# Side-chain changes in a minibinder against a Bacteroidota SmpA/OmlA domain lipoprotein

The target is a lipoprotein SmpA/OmlA domain-containing protein from Bacteroidota: MAKFLNSALLILTLYSCQTHQMFDKKKWAEVGDLMTFPKRKSMVDDLTKNIPLKGKSYQDIISLLGQPQHSLDSTMNIGYKIDEDYGNDIDPIYTQTLLLHFDKDSTVNSFEVKEWKK

The starting design is a 77-residue minibinder: SMIYLAAFFIKVHISIIENPDDPEKQKENLLLLKRWLKILEEALEHGEYDFEPGDKEMAKEAIKDTKESIKELEAAQ

Computed backbone of the complex, before any changes:
């Protein structure tokens, strides 16, 4: 009894370690239903923690991540869609976005993974 | 670009054809078409997606076709 409970707990612990992948440019670019990007959530932690985004030029970012879903605006930000949940609605009820901010030299000076909930 | 616009539309229509007597699947298909329509309209208005030259006119046609499919599916309810 105790051996099986310990084994089940170990399996649950391993399963609750989220699926985590190293960044892969081709998988990042894959497009799914409703113009979603099904692989981005599993690799965004590796991208933001282990790849030096700060200091990259706009062109380097486009070469690495492809075209953004939110184009460069007057606030000098671009956005990459990571995850969406529609629940039972026509519009998303949850979104996760990687935002990159560029300084006036068109170089990334900050970034964040931003969540929005309805 | 244009491949993604057509592929999703085709996928939903295959589901409609394959499930003619499944009211829950048809409700799901209707919801998917409405989500798709909203995405297309927002992309056309705001340019939020990577459109190639000429994709704007194809997006307008996709919006028209999606509205027609919604209308037909609602009438069959």
């Amino acid at each position: 009894m105790a051996k099986f409970l310990n084994s089940a707990l170990l399996i649950l612990t391993l399963y609750s370690c989220q699926t985590h992948q190293m960044f892969d440019k081709k998988k990042w670019a894959e497009v799914g239903d409703l113009m979603t990007f099904p692989k981005r959530k599993s690799m965004v932690d590796d991208l933001t923690k282990n790849i030096p985004l700060k200091g990259k030029s706009y062109q380097d970012i486009i070469s690495l991540l492809g075209q953004p879903q939110h184009s460069l605006d007057s606030t000098m930000n671009i956005g990459y869609k990571i995850d969406e949940d529609y629940g039972n609605d026509i519009d998303p009820i949850y979104t996760q976005t990687l935002l990159l901010h560029f300084d006036k030299d068109s170089t990334v000076n900050s970034f964040e993974v931003k969540e929005w909930k309805k | 670009s244009m491949i993604y616009l057509a592929a999703f539309f085709i996928k939903v229509h295959i589901s409609i054809i394959e499930n003619p007597d499944d009211p829950e699947k048809q409700k799901e298909n209707l919801l998917l078409l409405k989500r798709w329509l909203k995405i297309l309209e927002e992309a056309l208005e705001h340019g939020e997606y990577d459109f190639e030259p000429g994709d704007k006119e194809m997006a307008k046609e996709a919006i028209k076709d999606t509205k027609e499919s919604i209308k037909e599916l609602e009438a069959a309810q």

The site consists mainly of two target loops. One runs from Val31 to Met35 and sets the acidic Asp33 beside the hydrophobic Leu34. The other runs from Tyr86 to Asp91, with Ile90 between two aspartates. The binder's first helix meets the first loop, and its second helix spans both.

All structures and binding effects here come from computation, and none is measured. Each trial makes one change to the incumbent, the best design so far, and is compared with it.

## Trial 1: glutamine in place of Glu42

Glutamine in place of Glu42 leaves computed binding about the same. The glutamate, on the binder's second helix, lies near the like charge of target Asp91. Glutamine removes that charge but forms no lasting contact, and binder Asp50 loses touch with target Gln67. Neutralizing the position seems insufficient, and the starting design remains the incumbent.

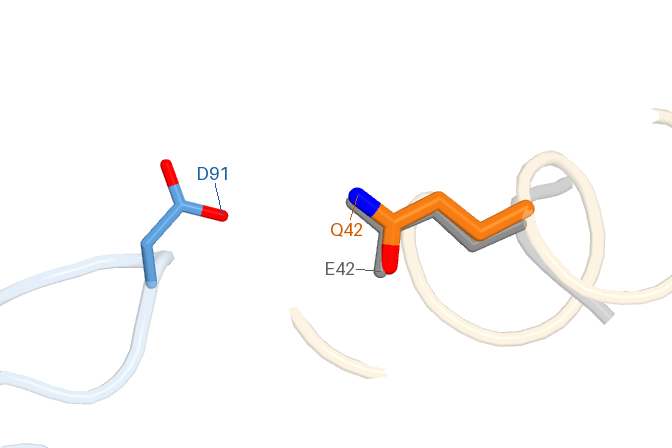
Glutamine in place of Glu42 near target Asp91, with the old side chain gray, the new one orange and the target blue. The close-ups each come from a single predicted structure, whose polar contacts are dashed; the discussion ignores those that don't recur across predictions.

## Trial 2: histidine in place of Tyr4

Histidine in place of Tyr4 is predicted to destabilize the complex. The tyrosine, on the first helix, rests against target Val31. A smaller, more polar ring may cover the valine less well, though the variant cannot be placed reliably enough to tell.

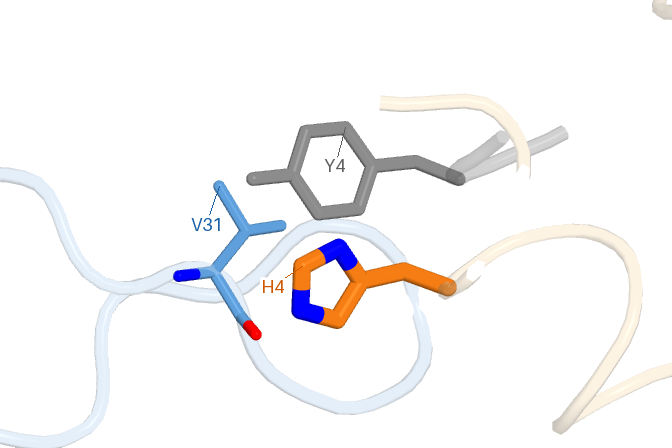
Histidine in place of Tyr4, beside target Val31.

## Trial 3: alanine in place of Leu31

With alanine in place of Leu31, computed binding goes down sharply. This second-helix leucine makes a hydrophobic contact with target Ile90. A lone methyl group probably cannot reach as far, and the variant has no dependable binding geometry.

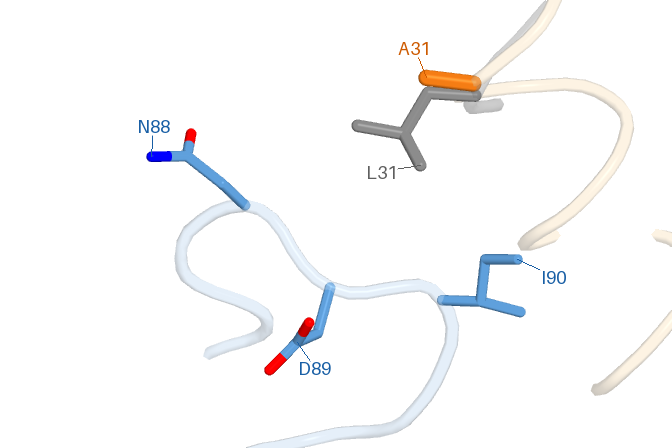
Alanine in place of Leu31, overlaid on the earlier pose with target Asn88, Asp89 and Ile90.

## Trial 4: glutamate in place of Lys11

Computed binding goes down with glutamate in place of Lys11. The lysine extends from the first helix, lies against target Asp33 and forms a salt bridge with it. The variant's placement is uncertain, but reversing the charge would presumably turn that attraction into repulsion.

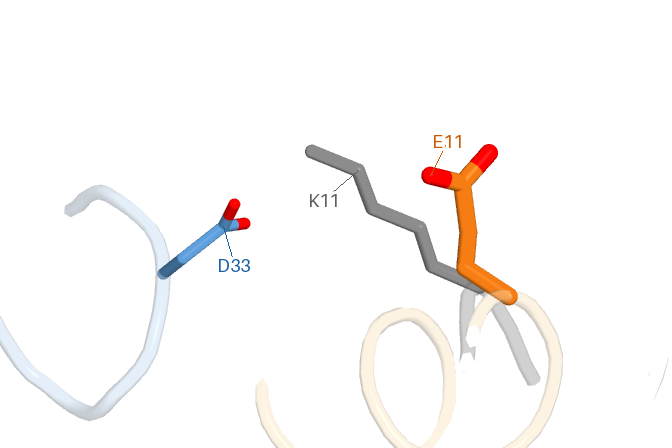
Glutamate in place of Lys11, with target Asp33.

## Trial 5: arginine in place of Glu42

Arginine in place of Glu42 is predicted to stabilize the complex. Where two acids sat close together, the arginine forms a salt bridge with target Asp91, and binder Lys38 gains a contact with target Ile90. Since neutral glutamine makes little difference, the benefit likely comes from adding an attraction more than from removing a repulsion. This variant becomes the incumbent.

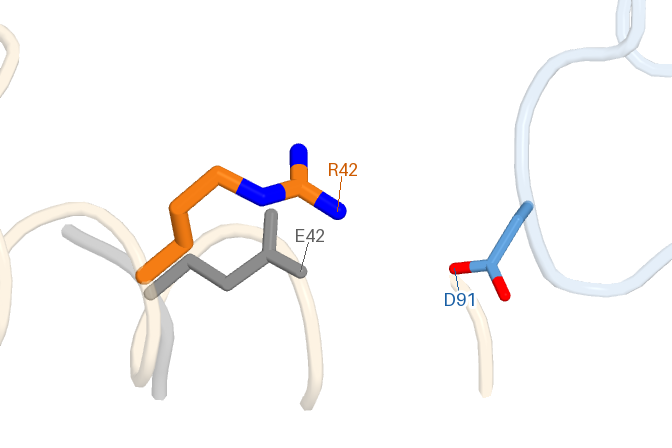
Arginine in place of Glu42, with target Asp91.

## Trial 6: tryptophan in place of Leu31

Tryptophan in place of Leu31 is predicted to destabilize the complex severely. The leucine's contact with target Ile90 gives way to a model with no clear docking arrangement. Together with the alanine result, this suggests that size and shape matter here, with the indole too bulky and the methyl too small.

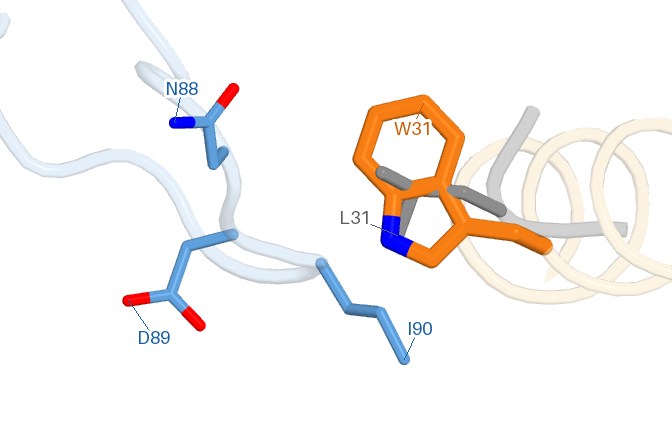
Tryptophan in place of Leu31, near target Asn88, Asp89 and Ile90.

## Trial 7: arginine in place of Lys11

With arginine in place of Lys11, computed binding goes down. The salt bridge to target Asp33 survives, but the lysine's close packing against that residue does not. Positive charge is apparently only part of the requirement, and the slimmer lysine may fit better than a broad guanidinium group.

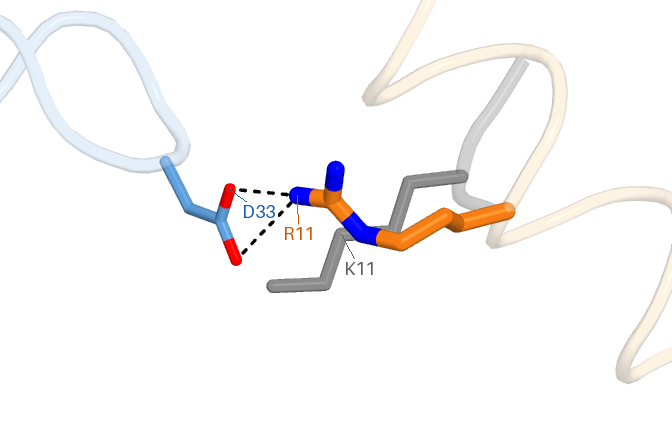
Arginine in place of Lys11, beside target Asp33.

## Trial 8: glycine in place of Arg35

Glycine in place of Arg35 sends computed binding far down. From the second helix, the arginine touches target Leu34, Tyr86 and Ile90 and hydrogen-bonds to the backbone of target Gly87 and Asp89, linking both loops. Glycine has no side chain for these jobs and may also loosen the helix. No trustworthy bound structure emerges.

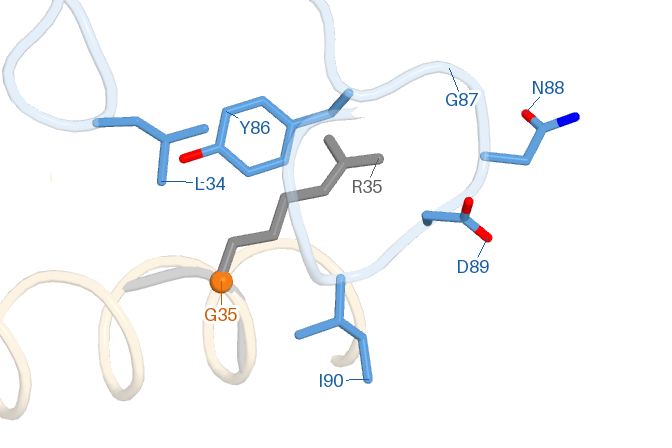
Glycine in place of Arg35, overlaid on the earlier pose with target Leu34 and Tyr86 through Ile90.

## Trial 9: arginine in place of Tyr4

Arginine in place of Tyr4 is predicted to destabilize the complex. It still touches target Val31, and binder Gly47 gains a backbone hydrogen bond to target Ser71, so the contacts do not explain the loss. As with histidine, a more polar side chain may simply be a poorer partner for valine.

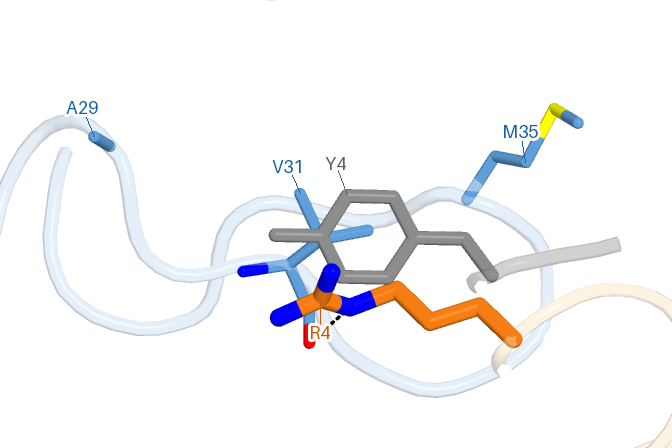
Arginine in place of Tyr4, with target Ala29, Val31 and Met35.

## Trial 10: glutamate in place of Arg35

Computed binding drops steeply with glutamate in place of Arg35. The binder's position becomes uncertain, but the chemistry suggests a cause. A carboxylate cannot donate the arginine's hydrogen bonds to the target backbone, and it brings negative charge toward target Asp89 and Asp91.

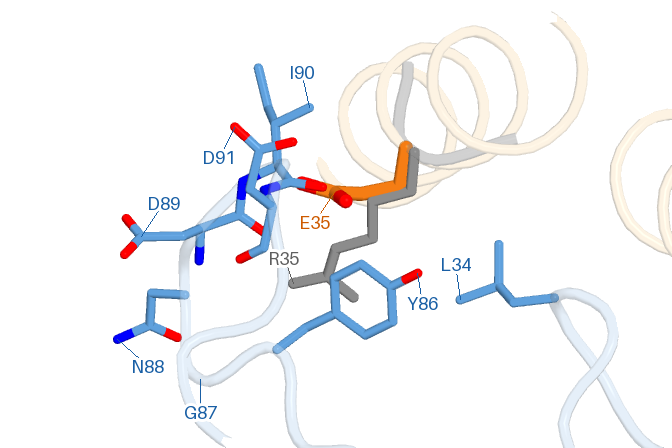
Glutamate in place of Arg35, overlaid on the earlier pose with target Leu34 and Tyr86 through Asp91.

## Trial 11: valine in place of Phe8

Valine in place of Phe8 lowers computed binding. In the incumbent, this first-helix ring lies across target Asp33 and Leu34, whereas the variant has no well-defined placement. Valine is shorter and less suited to a helix, and either property could contribute.

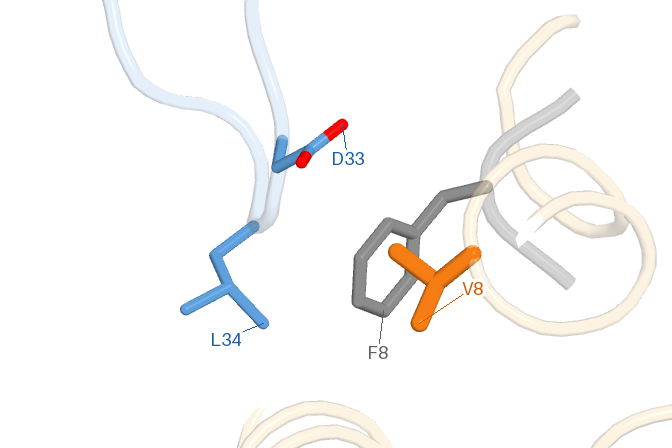
Valine in place of Phe8, beside target Asp33 and Leu34.

## Trial 12: phenylalanine in place of Arg35

Phenylalanine in place of Arg35 is predicted to destabilize the complex greatly. A ring could in principle supply hydrophobic surface for target Leu34, Tyr86 and Ile90, but it cannot make the arginine's hydrogen bonds to the loop backbone. The variant does not dock convincingly, which suggests that bulk alone is inadequate.

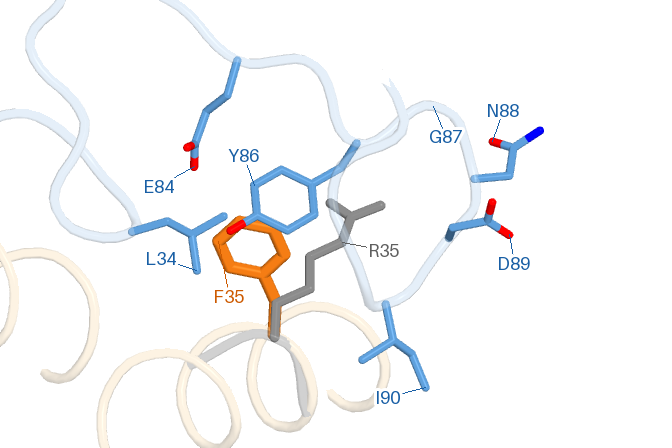
Phenylalanine in place of Arg35, overlaid on the earlier pose with target Leu34, Glu84 and Tyr86 through Ile90.

## Trial 13: glutamate in place of Pro20

With glutamate in place of Pro20, computed binding goes up. Neither residue at this binder loop position makes a persistent target contact, yet the first helix engages differently. Binder Leu5 takes over from Tyr4 against target Val31. Binder Phe8 leaves target Asp33 and Leu34, while binder Phe9 settles against target Gly32 and Asp33.

Replacing a rigid proline may let the helix sit differently, though no direct contact accounts for the gain. The new incumbent carries both Glu20 and Arg42.

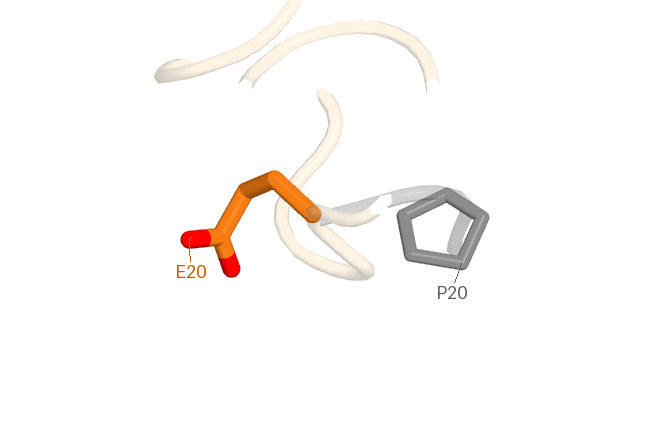
Glutamate in place of Pro20, with the old binder overlaid on the new pose and no target residue near enough to draw.

## Trial 14: arginine in place of Trp36

Arginine in place of Trp36 is predicted to destabilize the complex. In the incumbent, this second-helix tryptophan hydrogen-bonds to target Asp33 and lies against Asp33, Leu34 and Met35. Arginine offers only a salt bridge to Asp33, which probably cannot repay the lost packing.

Other contacts shift too. Binder Met2 picks up target Val31 and Phe37, and binder Leu31 picks up target Ile90. Meanwhile binder Phe9 leaves target Gly32, binder Arg35 leaves target Leu34, and binder His13 loses its hydrogen bond to target Asp33.

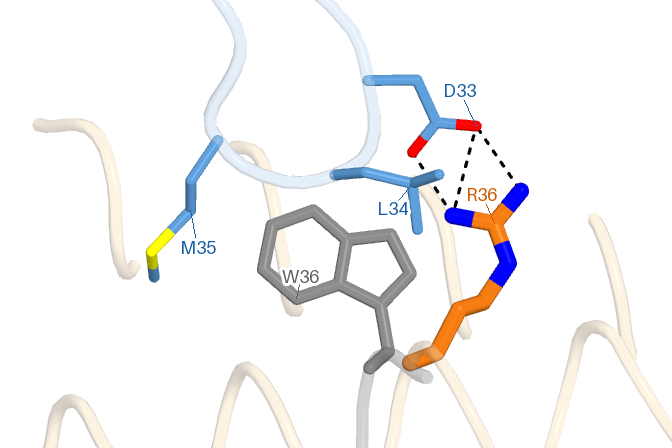
Arginine in place of Trp36, with target Asp33, Leu34 and Met35.

## Trial 15: leucine in place of Arg35

Computed binding goes far down with leucine in place of Arg35, and the bound arrangement is unresolved. Leucine suits a helix well, so helix weakening is unlikely to be the common problem at this position. It more plausibly lacks the reach and the donors to engage the backbone of target Gly87 and Asp89.

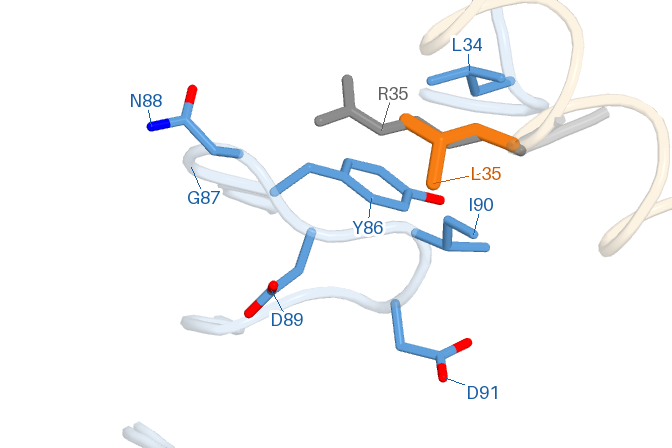
Leucine in place of Arg35, overlaid on the earlier pose with target Leu34 and Tyr86 through Asp91.

## Trial 16: histidine in place of Arg35

Histidine in place of Arg35 is predicted to destabilize the complex badly, again without a reliable placement. Histidine can donate a hydrogen bond, but it is short and mostly neutral. It probably cannot touch both target loops while also bonding to the backbone as arginine does.

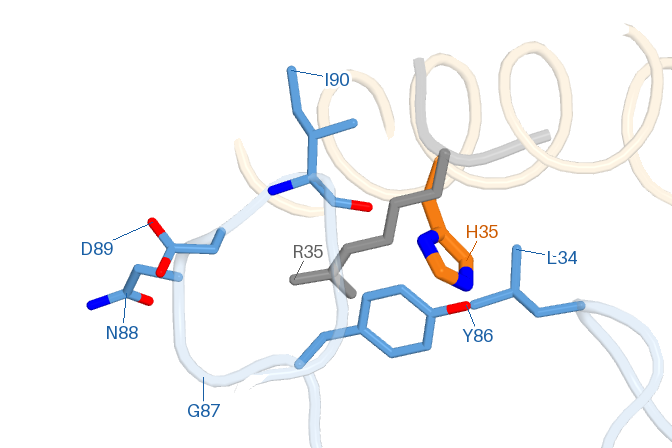
Histidine in place of Arg35, overlaid on the earlier pose with target Leu34 and Tyr86 through Ile90.

## Trial 17: tyrosine in place of Ile39

Tyrosine in place of Ile39 brings a large fall in computed binding. The isoleucine, one helical turn from binder Arg35, nestles against target Leu34. A long aromatic side chain may crowd this spot, although the variant's model is too uncertain to establish a clash.

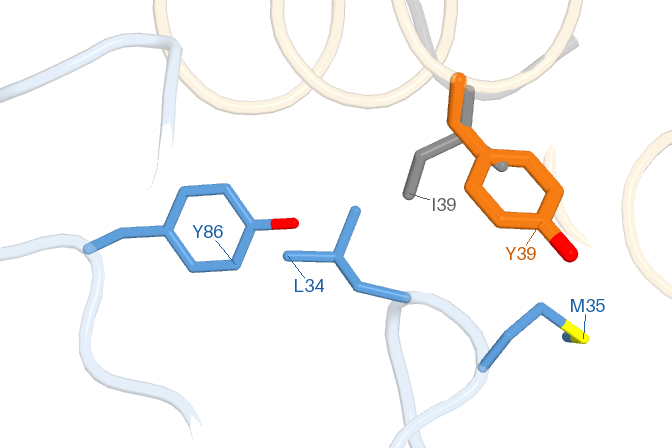
Tyrosine in place of Ile39, near target Leu34, Met35 and Tyr86.

## Trial 18: aspartate in place of Leu31

With aspartate in place of Leu31, computed binding goes down heavily. In the incumbent the leucine now leans on target Asn88, while the variant finds no credible seat. Aspartate gives up nonpolar surface and would put a negative charge near target Asp89, both likely drawbacks.

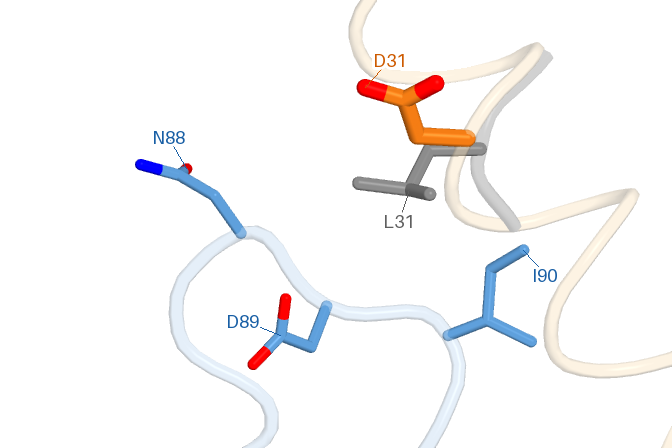
Aspartate in place of Leu31, overlaid on the earlier pose with target Asn88, Asp89 and Ile90.

## Trial 19: tyrosine in place of Phe9

Tyrosine in place of Phe9 is predicted to stabilize the complex. This first-helix ring keeps its contacts with target Gly32 and Asp33 and adds a hydrogen bond to the Asp33 backbone. The hydroxyl likely helps because it supplies a polar interaction without sacrificing packing. The change is kept.

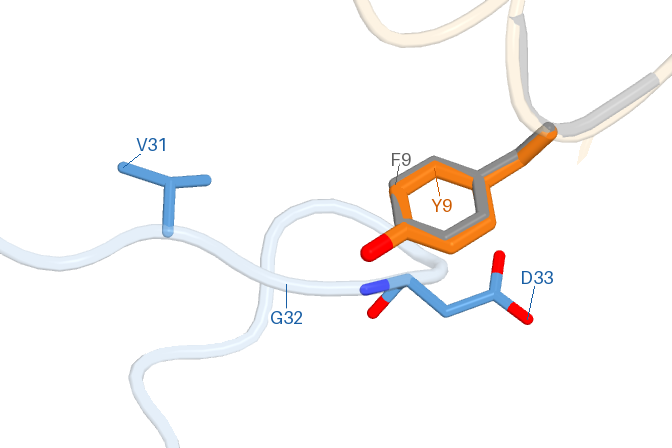
Tyrosine in place of Phe9, with target Val31, Gly32 and Asp33.

## The design with Tyr9, Glu20 and Arg42

The best design overall has this sequence: SMIYLAAFYIKVHISIIENEDDPEKQKENLLLLKRWLKILERALEHGEYDFEPGDKEMAKEAIKDTKESIKELEAAQ

It combines arginine in place of Glu42, glutamate in place of Pro20 and tyrosine in place of Phe9. Its computed binding is far better than that of the starting design, and its interface is predicted with confidence.

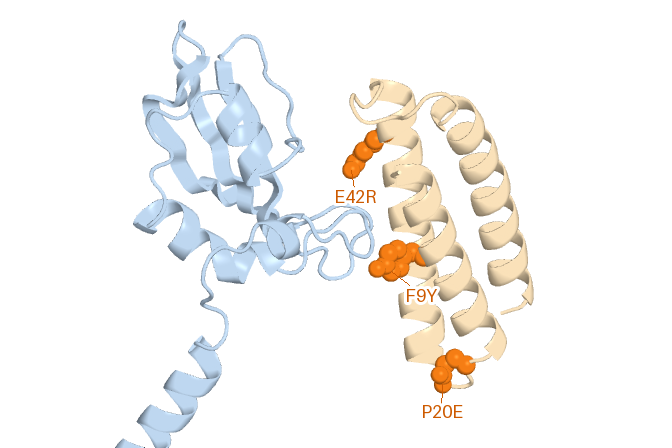
The final complex, with the target pale blue, the binder pale orange and the side chains that differ from the start as orange spheres.

## What this target wants from a binder

The predictions favor an interface built around binder Arg35, which touches both target loops and hydrogen-bonds to the backbone of the second. Glycine, glutamate, phenylalanine, leucine and histidine all fall far short there. Around it, the models prefer medium aliphatic side chains at binder Leu31 and Ile39, and the broad indole of binder Trp36 over target Asp33, Leu34 and Met35.

The target's acids are best met by well-fitted partners. Binder Lys38 and Arg42 pair with target Asp91, while binder Tyr9, His13 and Trp36 hydrogen-bond to target Asp33. Binder Met2, Leu5 and Leu32 cover the first loop's hydrophobic residues. Away from the interface, glutamate is favored over proline at binder position 20. Before that change shifts the contacts, binder Tyr4, Phe8 and Lys11 also outperform every replacement tried.

The predictions argue against acids facing either loop, large size changes at binder positions 31 and 39, and giving up close packing for a salt bridge alone.